Mutating a minibinder against a CBS domain-containing protein

The target, a CBS domain-containing protein, had this sequence: MTNRKLADILGNQRLLALREYAPVREACGRMWDDHKGSVLVVDQDGKLVGIFTGRDAVRTLAEGKSAEVTPLGEAMTRNPVTVPPTASAVDALREMSDRGIRHLPVVENERIIGVVSRGDFKGMEIDRLDEDDRLAECLR

The starting design, an 80-residue minibinder, had this one: SSFIEMLIKALDRLEKLVKLNPGYKDEFDKAEKELIKYIEEHADDDDDDDDDEDFFPVFMAMVDLHDKIKKALKKKKKKQ

A model of the two together, with the target as the first chain:
């Protein structure tokens, strides 16, 4: 129960991926329709080049930009940090805490496996570690 | 939180646009009411933002209104 691998947690996650030229409005509509908190942004070869989150969407509008015409490439986080599917839930939470991020792409040998978010771990019993206070902050 | 602060900032920018085009005031008041409801439901959540789908309906309503007003202002400038 305590050190599950991301591969086991993700199962057969359906990916939400768009190209960097797609407008922010399209990404937001897709996130809503698919019940996802983020969109993976890929190049023509399907390689991960960015991630776009709900926070990025809100920032776009807060900056006075139009979601209809602003491309993801202008609003996304480029070259995001990733973890392998063999990483544990604790490893993923630690990485997200250390970097101040809420969405973490899971990639193996350039193949996108999925995305984990802090919400994927809410309510889990996780072994207590030296960093229990930091993990509690991640799950807040 | 910083996420809620960004939502409020987005609403404030939209309010300025509505003042230039008051025909959209009812839609703005609806969006404002829904944002206030979202904020009240999440007042104790620090940095709880984009894992929670509850904000998307409020946000998308704001996007739709923003786009409508921008298009209407563009048409007014062309007619002048």
């Amino acid at each position: 129960m305590t050190n599950r691998k991301l591969a086991d947690i993700l199962g057969n996650q359906r990916l939400l991926a768009l190209r960097e030229y797609a407008p922010v409005r399209e990404a937001c509509g897709r996130m809503w329709d698919d019940h996802k908190g983020s969109v993976l942004v890929v190049d023509q070869d399907g390689k991960l080049v960015g991630i776009f989150t709900g926070r990025d969407a809100v920032r776009t509008l807060a900056e006075g930009k139009s979601a209809e015409v602003t491309p993801l490439g202008e609003a996304m986080t480029r070259n995001p940090v990733t973890v392998p599917p063999t990483a544990s839930a604790v490893d993923a939470l630690r990485e997200m805490s250390d970097r101040g991020i809420r969405h973490l792409p899971v990639v193996e040998n350039e193949r996108i496996i999925g995305v984990v978010s802090r919400g994927d771990f809410k309510g889990m019993e996780i072994d207590r570690l030296d960093e229990d206070d930091r993990l509690a902050e991640c799950l807040r | 939180s910083s996420f809620i602060e960004m939502l409020i900032k987005a609403l404030d920018r939209l309010e300025k646009l509505v003042k230039l085009n008051p025909g959209y005031k009812d839609e703005f008041d609806k969006a404002e009411k829904e944002l206030i409801k979202y904020i009240e439901e999440h007042a104790d959540d620090d940095d709880d933002d984009d894992d929670d789908e509850d904000f998307f309906p409020v946000f998308m309503a704001m996007v739709d209104l923003h786009d409508k007003i921008k298009k209407a202002l563009k048409k007014k400038k062309k007619k002048q």

The site centered on a helical stretch of the target running from G54 to E63, with the nonpolar side chains of A57, V58, L61 and A62 available for packing. Another target helix contributed R25, C28, M31 and W32. The target's loop from G64 to E68 lay at one edge of the site, and its R102, H103 and S117 at another. The binder covered this surface with its first helix, its third helix and an aspartate-rich loop.

All structures were models, and whether a change raised or lowered binding was calculated, never checked by experiment. Each round made one mutation in the binder and compared the result with the current lead, the best design up to that point.

Round 1 changed K to R at position 70, in the binder's third helix, and gave a better predicted binder. The lysine had only grazed target G64, whereas the arginine packed against target S66 and hydrogen-bonded to it. Arginine's broad, flat guanidinium group can both lie against a surface and donate hydrogen bonds, which probably suited this polar loop. Although binder D50 lost its packing against target G54, the variant became the current lead.

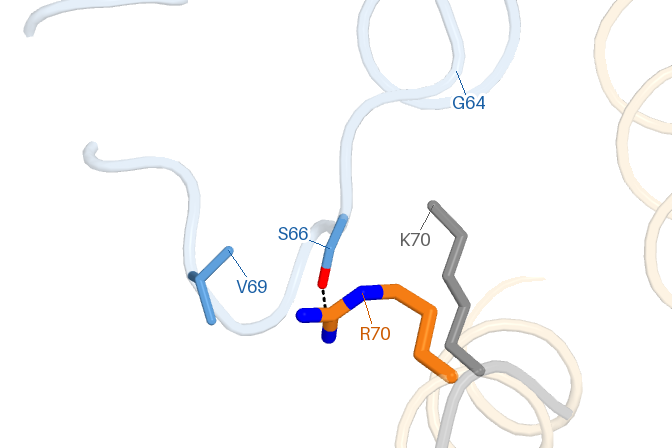
K to R at binder position 70 near target G64, S66 and V69, with the old side chain gray, the new one orange and target residues blue. Only one of the repeated predictions is pictured each time, with dashes for its possible hydrogen bonds; the description keeps to bonds found in a majority of the models.

Round 2 changed F to V at position 56, also in the third helix, and predicted binding was much weaker. The phenylalanine had packed on target M31 and W32, while the valine reached only W32. Contacts also shifted around target R55, which lost those with binder S2, M6 and D48. Valine was probably too short to cover the nonpolar patch, and its branching near the backbone is a poor fit for helices. F56 stayed.

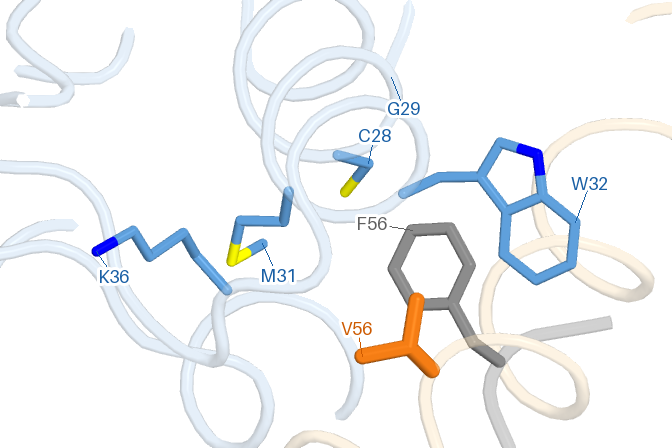
F to V at binder position 56, with target C28, M31 and W32.

In round 3, D to K at position 51 was disfavored by the calculation. This loop aspartate had hydrogen-bonded to target H103, but the lysine found no lasting partner, and the backbone of binder D48 lost its hydrogen bond to target R102. Replacing a short hydrogen-bond acceptor with a long, positive donor likely made a poor match for a region containing histidine and arginine. The lead kept D51.

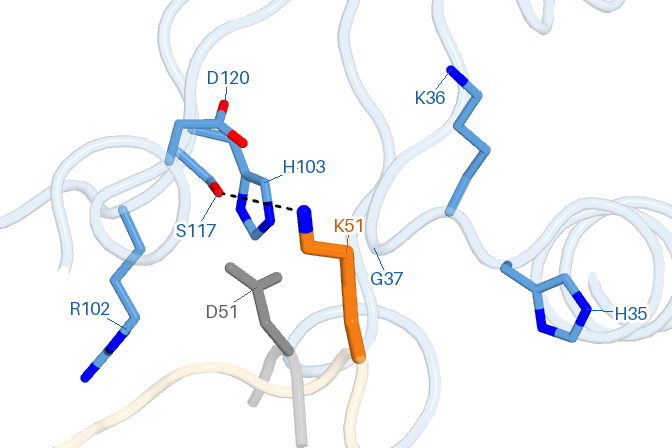
D to K at binder position 51, with target R102, H103 and S117.

Round 4 replaced D with A at position 64, a mutation expected to hurt binding. The aspartate, in the third helix, had formed a salt bridge with target R25, and the alanine made no consistent contact. The salt bridge between binder K71 and target E68 went too, as did the packing of binder R13 on target A62. Alanine is comfortable in helices, so the missing charge pair was the likelier cause, and D64 was retained.

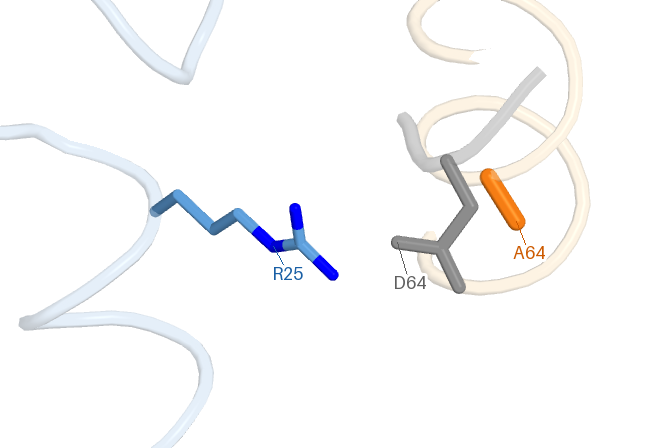
D to A at binder position 64, beside target R25.

Round 5, D to N at position 47, left predicted binding about the same. The loop aspartate had formed a salt bridge with target R102, which the neutral asparagine only brushed. Unlike the pair broken in round 4, this one seemed dispensable, perhaps because other aspartates in the loop kept the region negative. The current lead was unchanged.

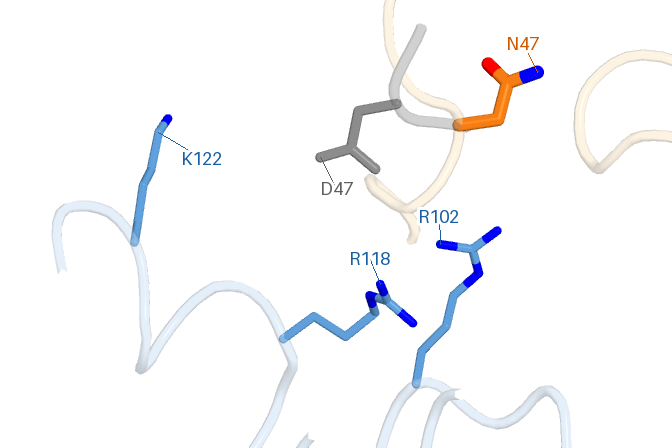
D to N at binder position 47, with target R102, R118 and K122.

In round 6, V to T at position 63 produced a poorer predicted binder. From the third helix, the valine had packed against target R25, L61 and A67, and the threonine kept only faint contact with them. Binder M60 also lost its packing on target C28. Threonine has nearly the shape of valine but carries a hydroxyl in place of a methyl group, so the result suggested that this spot needed a nonpolar surface. V63 remained.

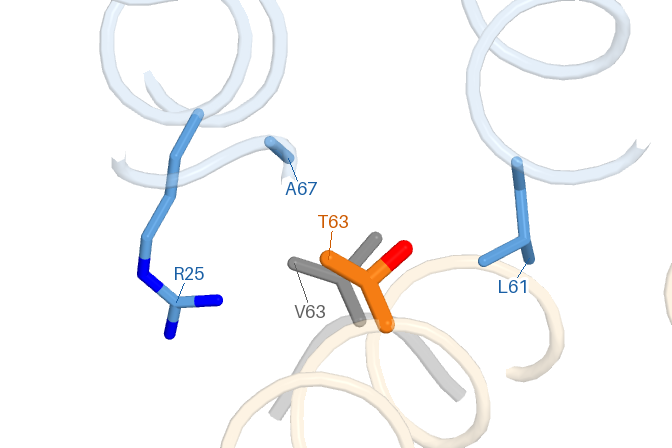
V to T at binder position 63, with target R25, L61 and A67.

Round 7 changed R to Q at position 13, in the first helix, and predicted binding was stronger. The arginine had hydrogen-bonded to the backbone of target A62 and packed on A62, E63 and G64. The glutamine kept only the packing on A62 and G64. Elsewhere, binder D50 regained its packing on target G54, and binder D48 lost a salt bridge with target R55. These contacts did not readily explain the gain, though a smaller, neutral side chain may have been easier to fit at the end of the target helix. Q13 joined R70 in the current lead.

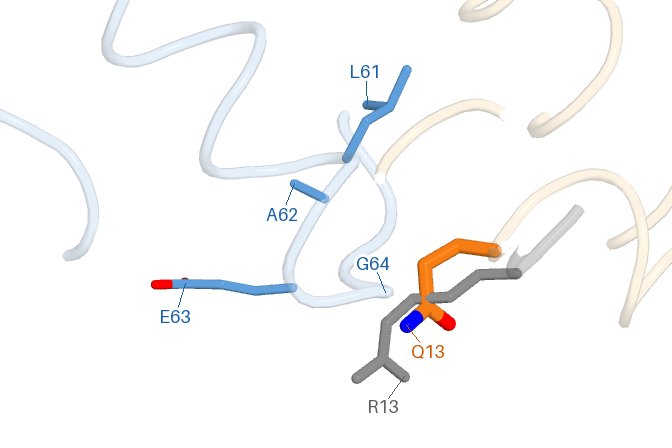
R to Q at binder position 13, with target A62, E63 and G64.

Round 8 tried D to S at position 64, which was predicted to destabilize the complex severely. Like alanine, serine lost the salt bridge to target R25 and made no stable contact of its own. Binder R70 and K71 also lost salt bridges with target E68, and new packing by binder F55, F59 and D67 did not compensate. Both substitutions at this position pointed to a need for the negative charge, which a small hydroxyl could not supply. The aspartate stayed.

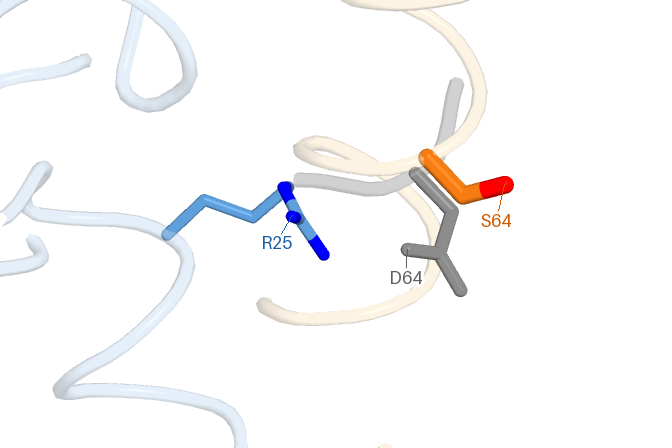
D to S at binder position 64, beside target R25.

In round 9, H to D at position 66 was favored by the calculation. The histidine, in the third helix, had lightly touched target L61, G64, K65 and S66, and the aspartate lightly touched just L61 and S66. The clearer change was at binder R70, which traded its hydrogen bond to target S66 for one to the backbone of target G64 while packing on S66. R70 and K71 both lost their salt bridges with target E68. The benefit may have been indirect, since an aspartate one helical turn from R70 could help position it. D66 was carried forward with R70 and Q13.

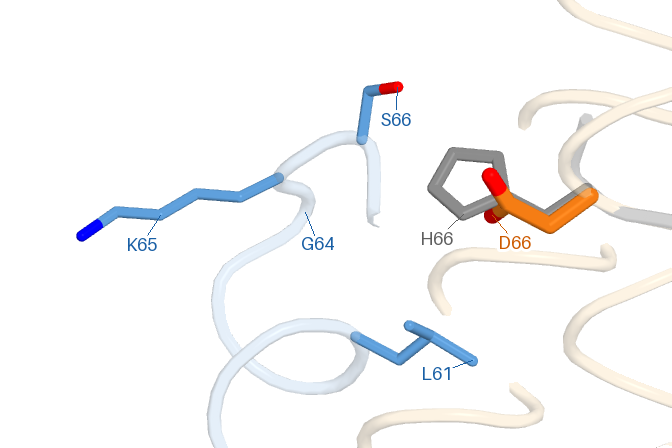
H to D at binder position 66, with target L61, G64, K65 and S66.

Round 10 changed F to M at position 56 with little effect on predicted binding. The methionine packed on target M31 and W32, just as the phenylalanine had. Set beside the valine of round 2, this suggested that the position needed a nonpolar side chain long enough to reach both residues, and that an aromatic ring was optional. With no gain, the lead kept F56.

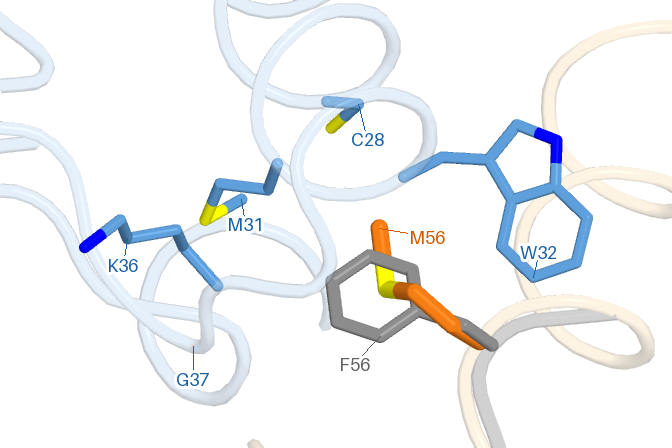
F to M at binder position 56, with target C28, M31 and W32.

Round 11, D to P at position 50, was neither favored nor disfavored by the calculation. The proline preserved the aspartate's packing on target G54 and R55 but lost its hydrogen bonds to the R55 backbone and to target H103. Meanwhile, binder D47 gained a salt bridge with target R102. The retained packing and this adjustment in the loop may have offset the losses. The mutation was not adopted.

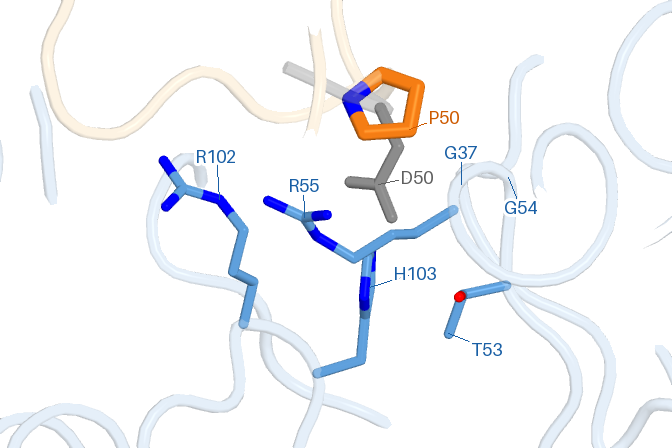
D to P at binder position 50, with target G54, R55 and H103.

In round 12, F to M at position 59 gave an equally good predicted binder. The phenylalanine, in the third helix, had packed on target A57, V58 and L61. The methionine kept A57 and V58, gave up L61 and reached target C28 and G54. A flexible nonpolar chain apparently covered this surface as adequately as the ring, though along a different path. F59 stayed in the lead.

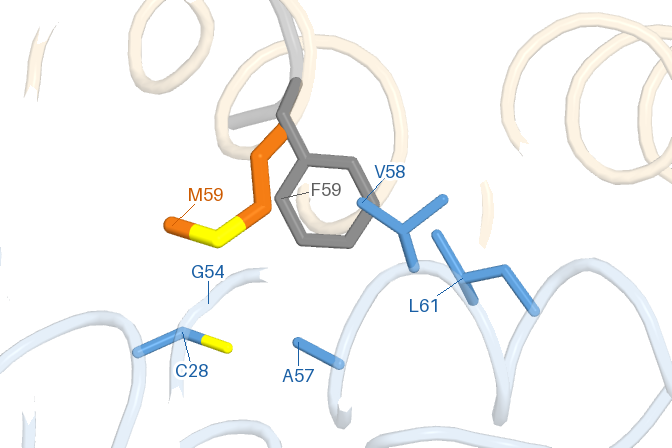
F to M at binder position 59, with target C28, G54, A57, V58 and L61.

Round 13 replaced M with D at position 6, in the first helix, and predicted binding hardly moved. The methionine had packed against target R55 and R59, whereas the aspartate formed a salt bridge with R59. Arginine offers both a hydrocarbon stem and a charged tip, so one kind of interaction may simply have substituted for the other. M6 was kept.

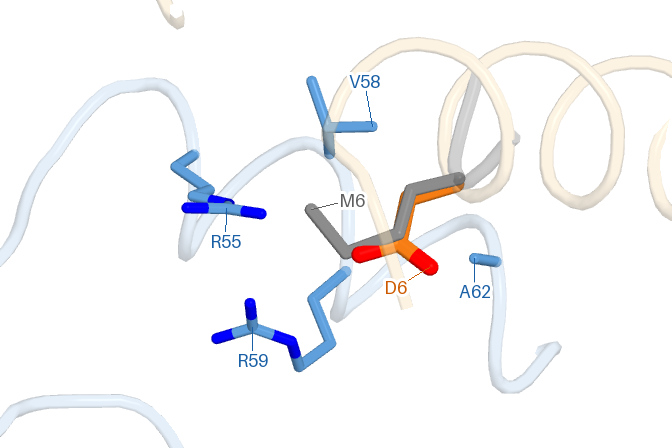
M to D at binder position 6, with target R55 and R59.

Round 14 changed D to W at position 48, which was expected neither to help nor to hurt. The loop aspartate had made only glancing contact with target R102, and the tryptophan settled on no target residue. Binder D47 gained salt bridges with target R102 and R118, while binder D51 lost its hydrogen bond to target S117. The large ring evidently found no surface to pack against, and the lead did not change.

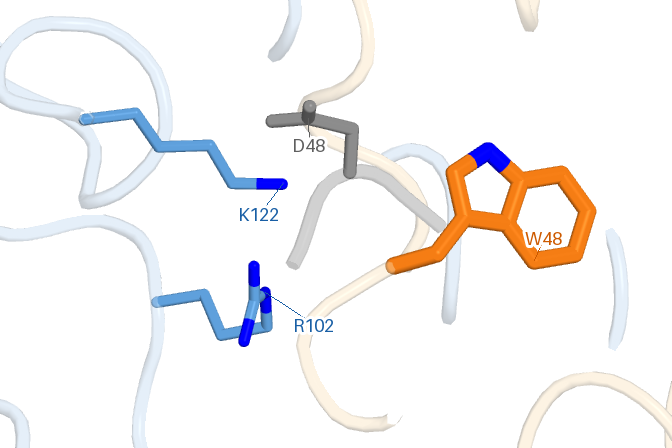
D to W at binder position 48, with target R102 and K122.

In round 15, Q to Y at position 13 weakened predicted binding. The glutamine had packed on target A62 and G64, and the tyrosine packed on L61 and G64 instead. Binder M62 and D66 gained packing on target L61 as binder V63 lost it. Since glutamine had now outperformed both arginine and tyrosine, a plausible reading was that this edge of the site suited a side chain of moderate size. Q13 remained.

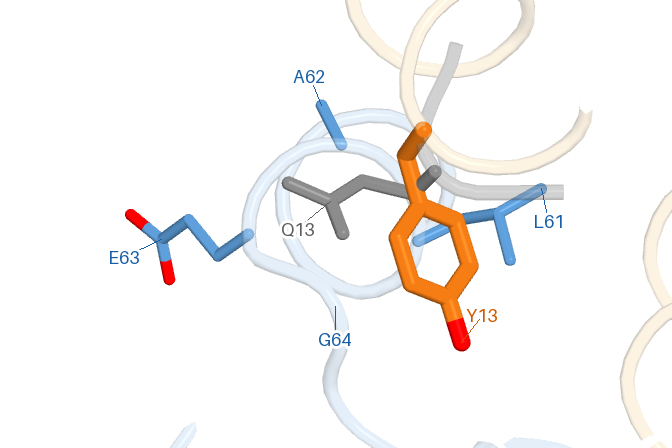
Q to Y at binder position 13, with target L61, A62 and G64.

Round 16, F to L at position 3, made no appreciable difference to predicted binding. The phenylalanine, near the start of the first helix, had packed on target R55 and V58, and the leucine kept only V58. The hydrogen bond to target R55 passed from binder S2 to the backbone of binder S1. Nonpolar cover for V58 seemed to be enough here, but with nothing gained the lead retained F3.

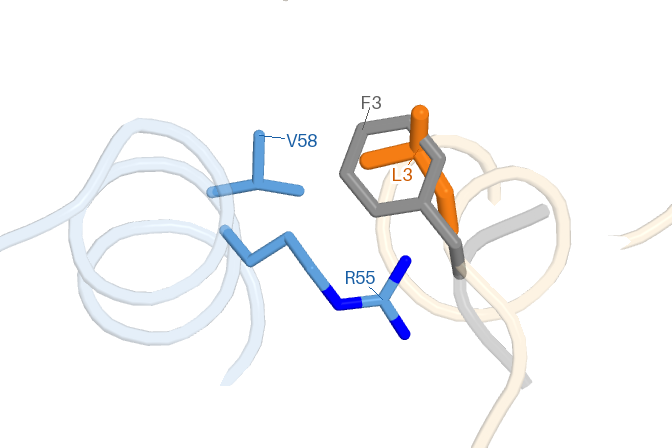
F to L at binder position 3, with target R55 and V58.

Round 17 changed M to L at position 60, and the predicted stability of the complex was essentially unchanged. Both side chains packed from the third helix onto target C28 and W32, and binder F56 added a contact with C28 in the variant. The two residues are similar in size and both favor helices, which probably made them interchangeable. M60 stayed.

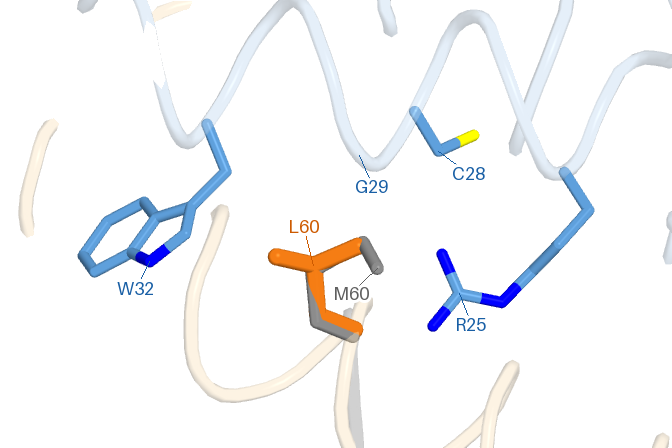
M to L at binder position 60, with target C28 and W32.

In round 18, M to P at position 62 was strongly disfavored by the calculation. The methionine had made only marginal contact with target L61, and the proline variant could not be placed reliably on the target, so its contacts could not be read. Proline lacks the backbone NH needed for helical hydrogen bonding. Tolerated at loop position 50, here it probably disrupted the third helix, which carried much of the interface. The mutation was discarded.

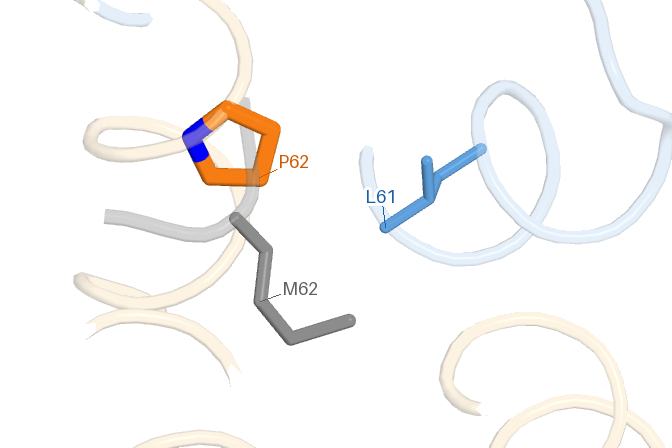
M to P at binder position 62, near target L61.

Round 19 changed D to T at position 47 and left predicted binding much as it was. Neither the aspartate in the current lead nor the threonine held a persistent contact with the target. As with asparagine in round 5, the charge at this loop position appeared unnecessary, and the lead was left as it stood.

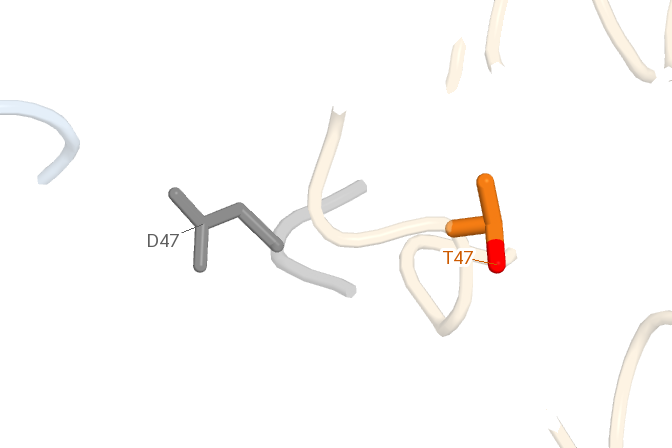
D to T at binder position 47, with the old binder overlaid on the new pose and no target residue near enough to draw.

The best design overall was the lead from round 9, which combined K to R at position 70, R to Q at position 13 and H to D at position 66. It was a far better predicted binder than the starting design, and its interface was modelled with confidence.

Its sequence was: SSFIEMLIKALDQLEKLVKLNPGYKDEFDKAEKELIKYIEEHADDDDDDDDDEDFFPVFMAMVDLDDKIRKALKKKKKKQ

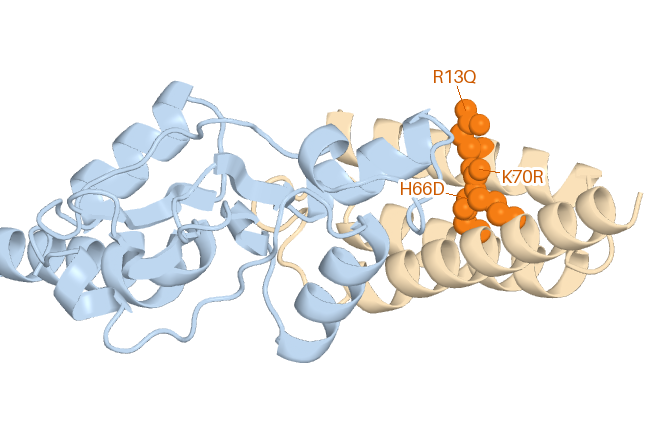
The whole final complex, with the target pale blue, the binder pale orange and the side chains that differ from the start as orange spheres.

Against this target, the predictions favored an intact third helix with a nonpolar face. Binder position 56 needed a long nonpolar side chain, F or M, across target M31 and W32, and position 63 did better with valine than threonine against target R25 and L61. F or M at position 59, M or L at position 60 and F or L at position 3 served equally in covering the surface around target C28 and V58.

Around that core, the calculations favored aspartate at binder position 64 to pair with target R25, and aspartate at position 51 beside target H103. Near the target's G64 to S66 loop, they preferred arginine at position 70, aspartate at position 66 and glutamine at position 13. Binder positions 6, 47, 48 and 50 tolerated the mutations tried without gaining from them. The changes expected to hurt were shortening position 56 to valine, making position 63 polar, removing the charge at position 64, reversing it at position 51, placing tyrosine at position 13 and putting proline within the third helix.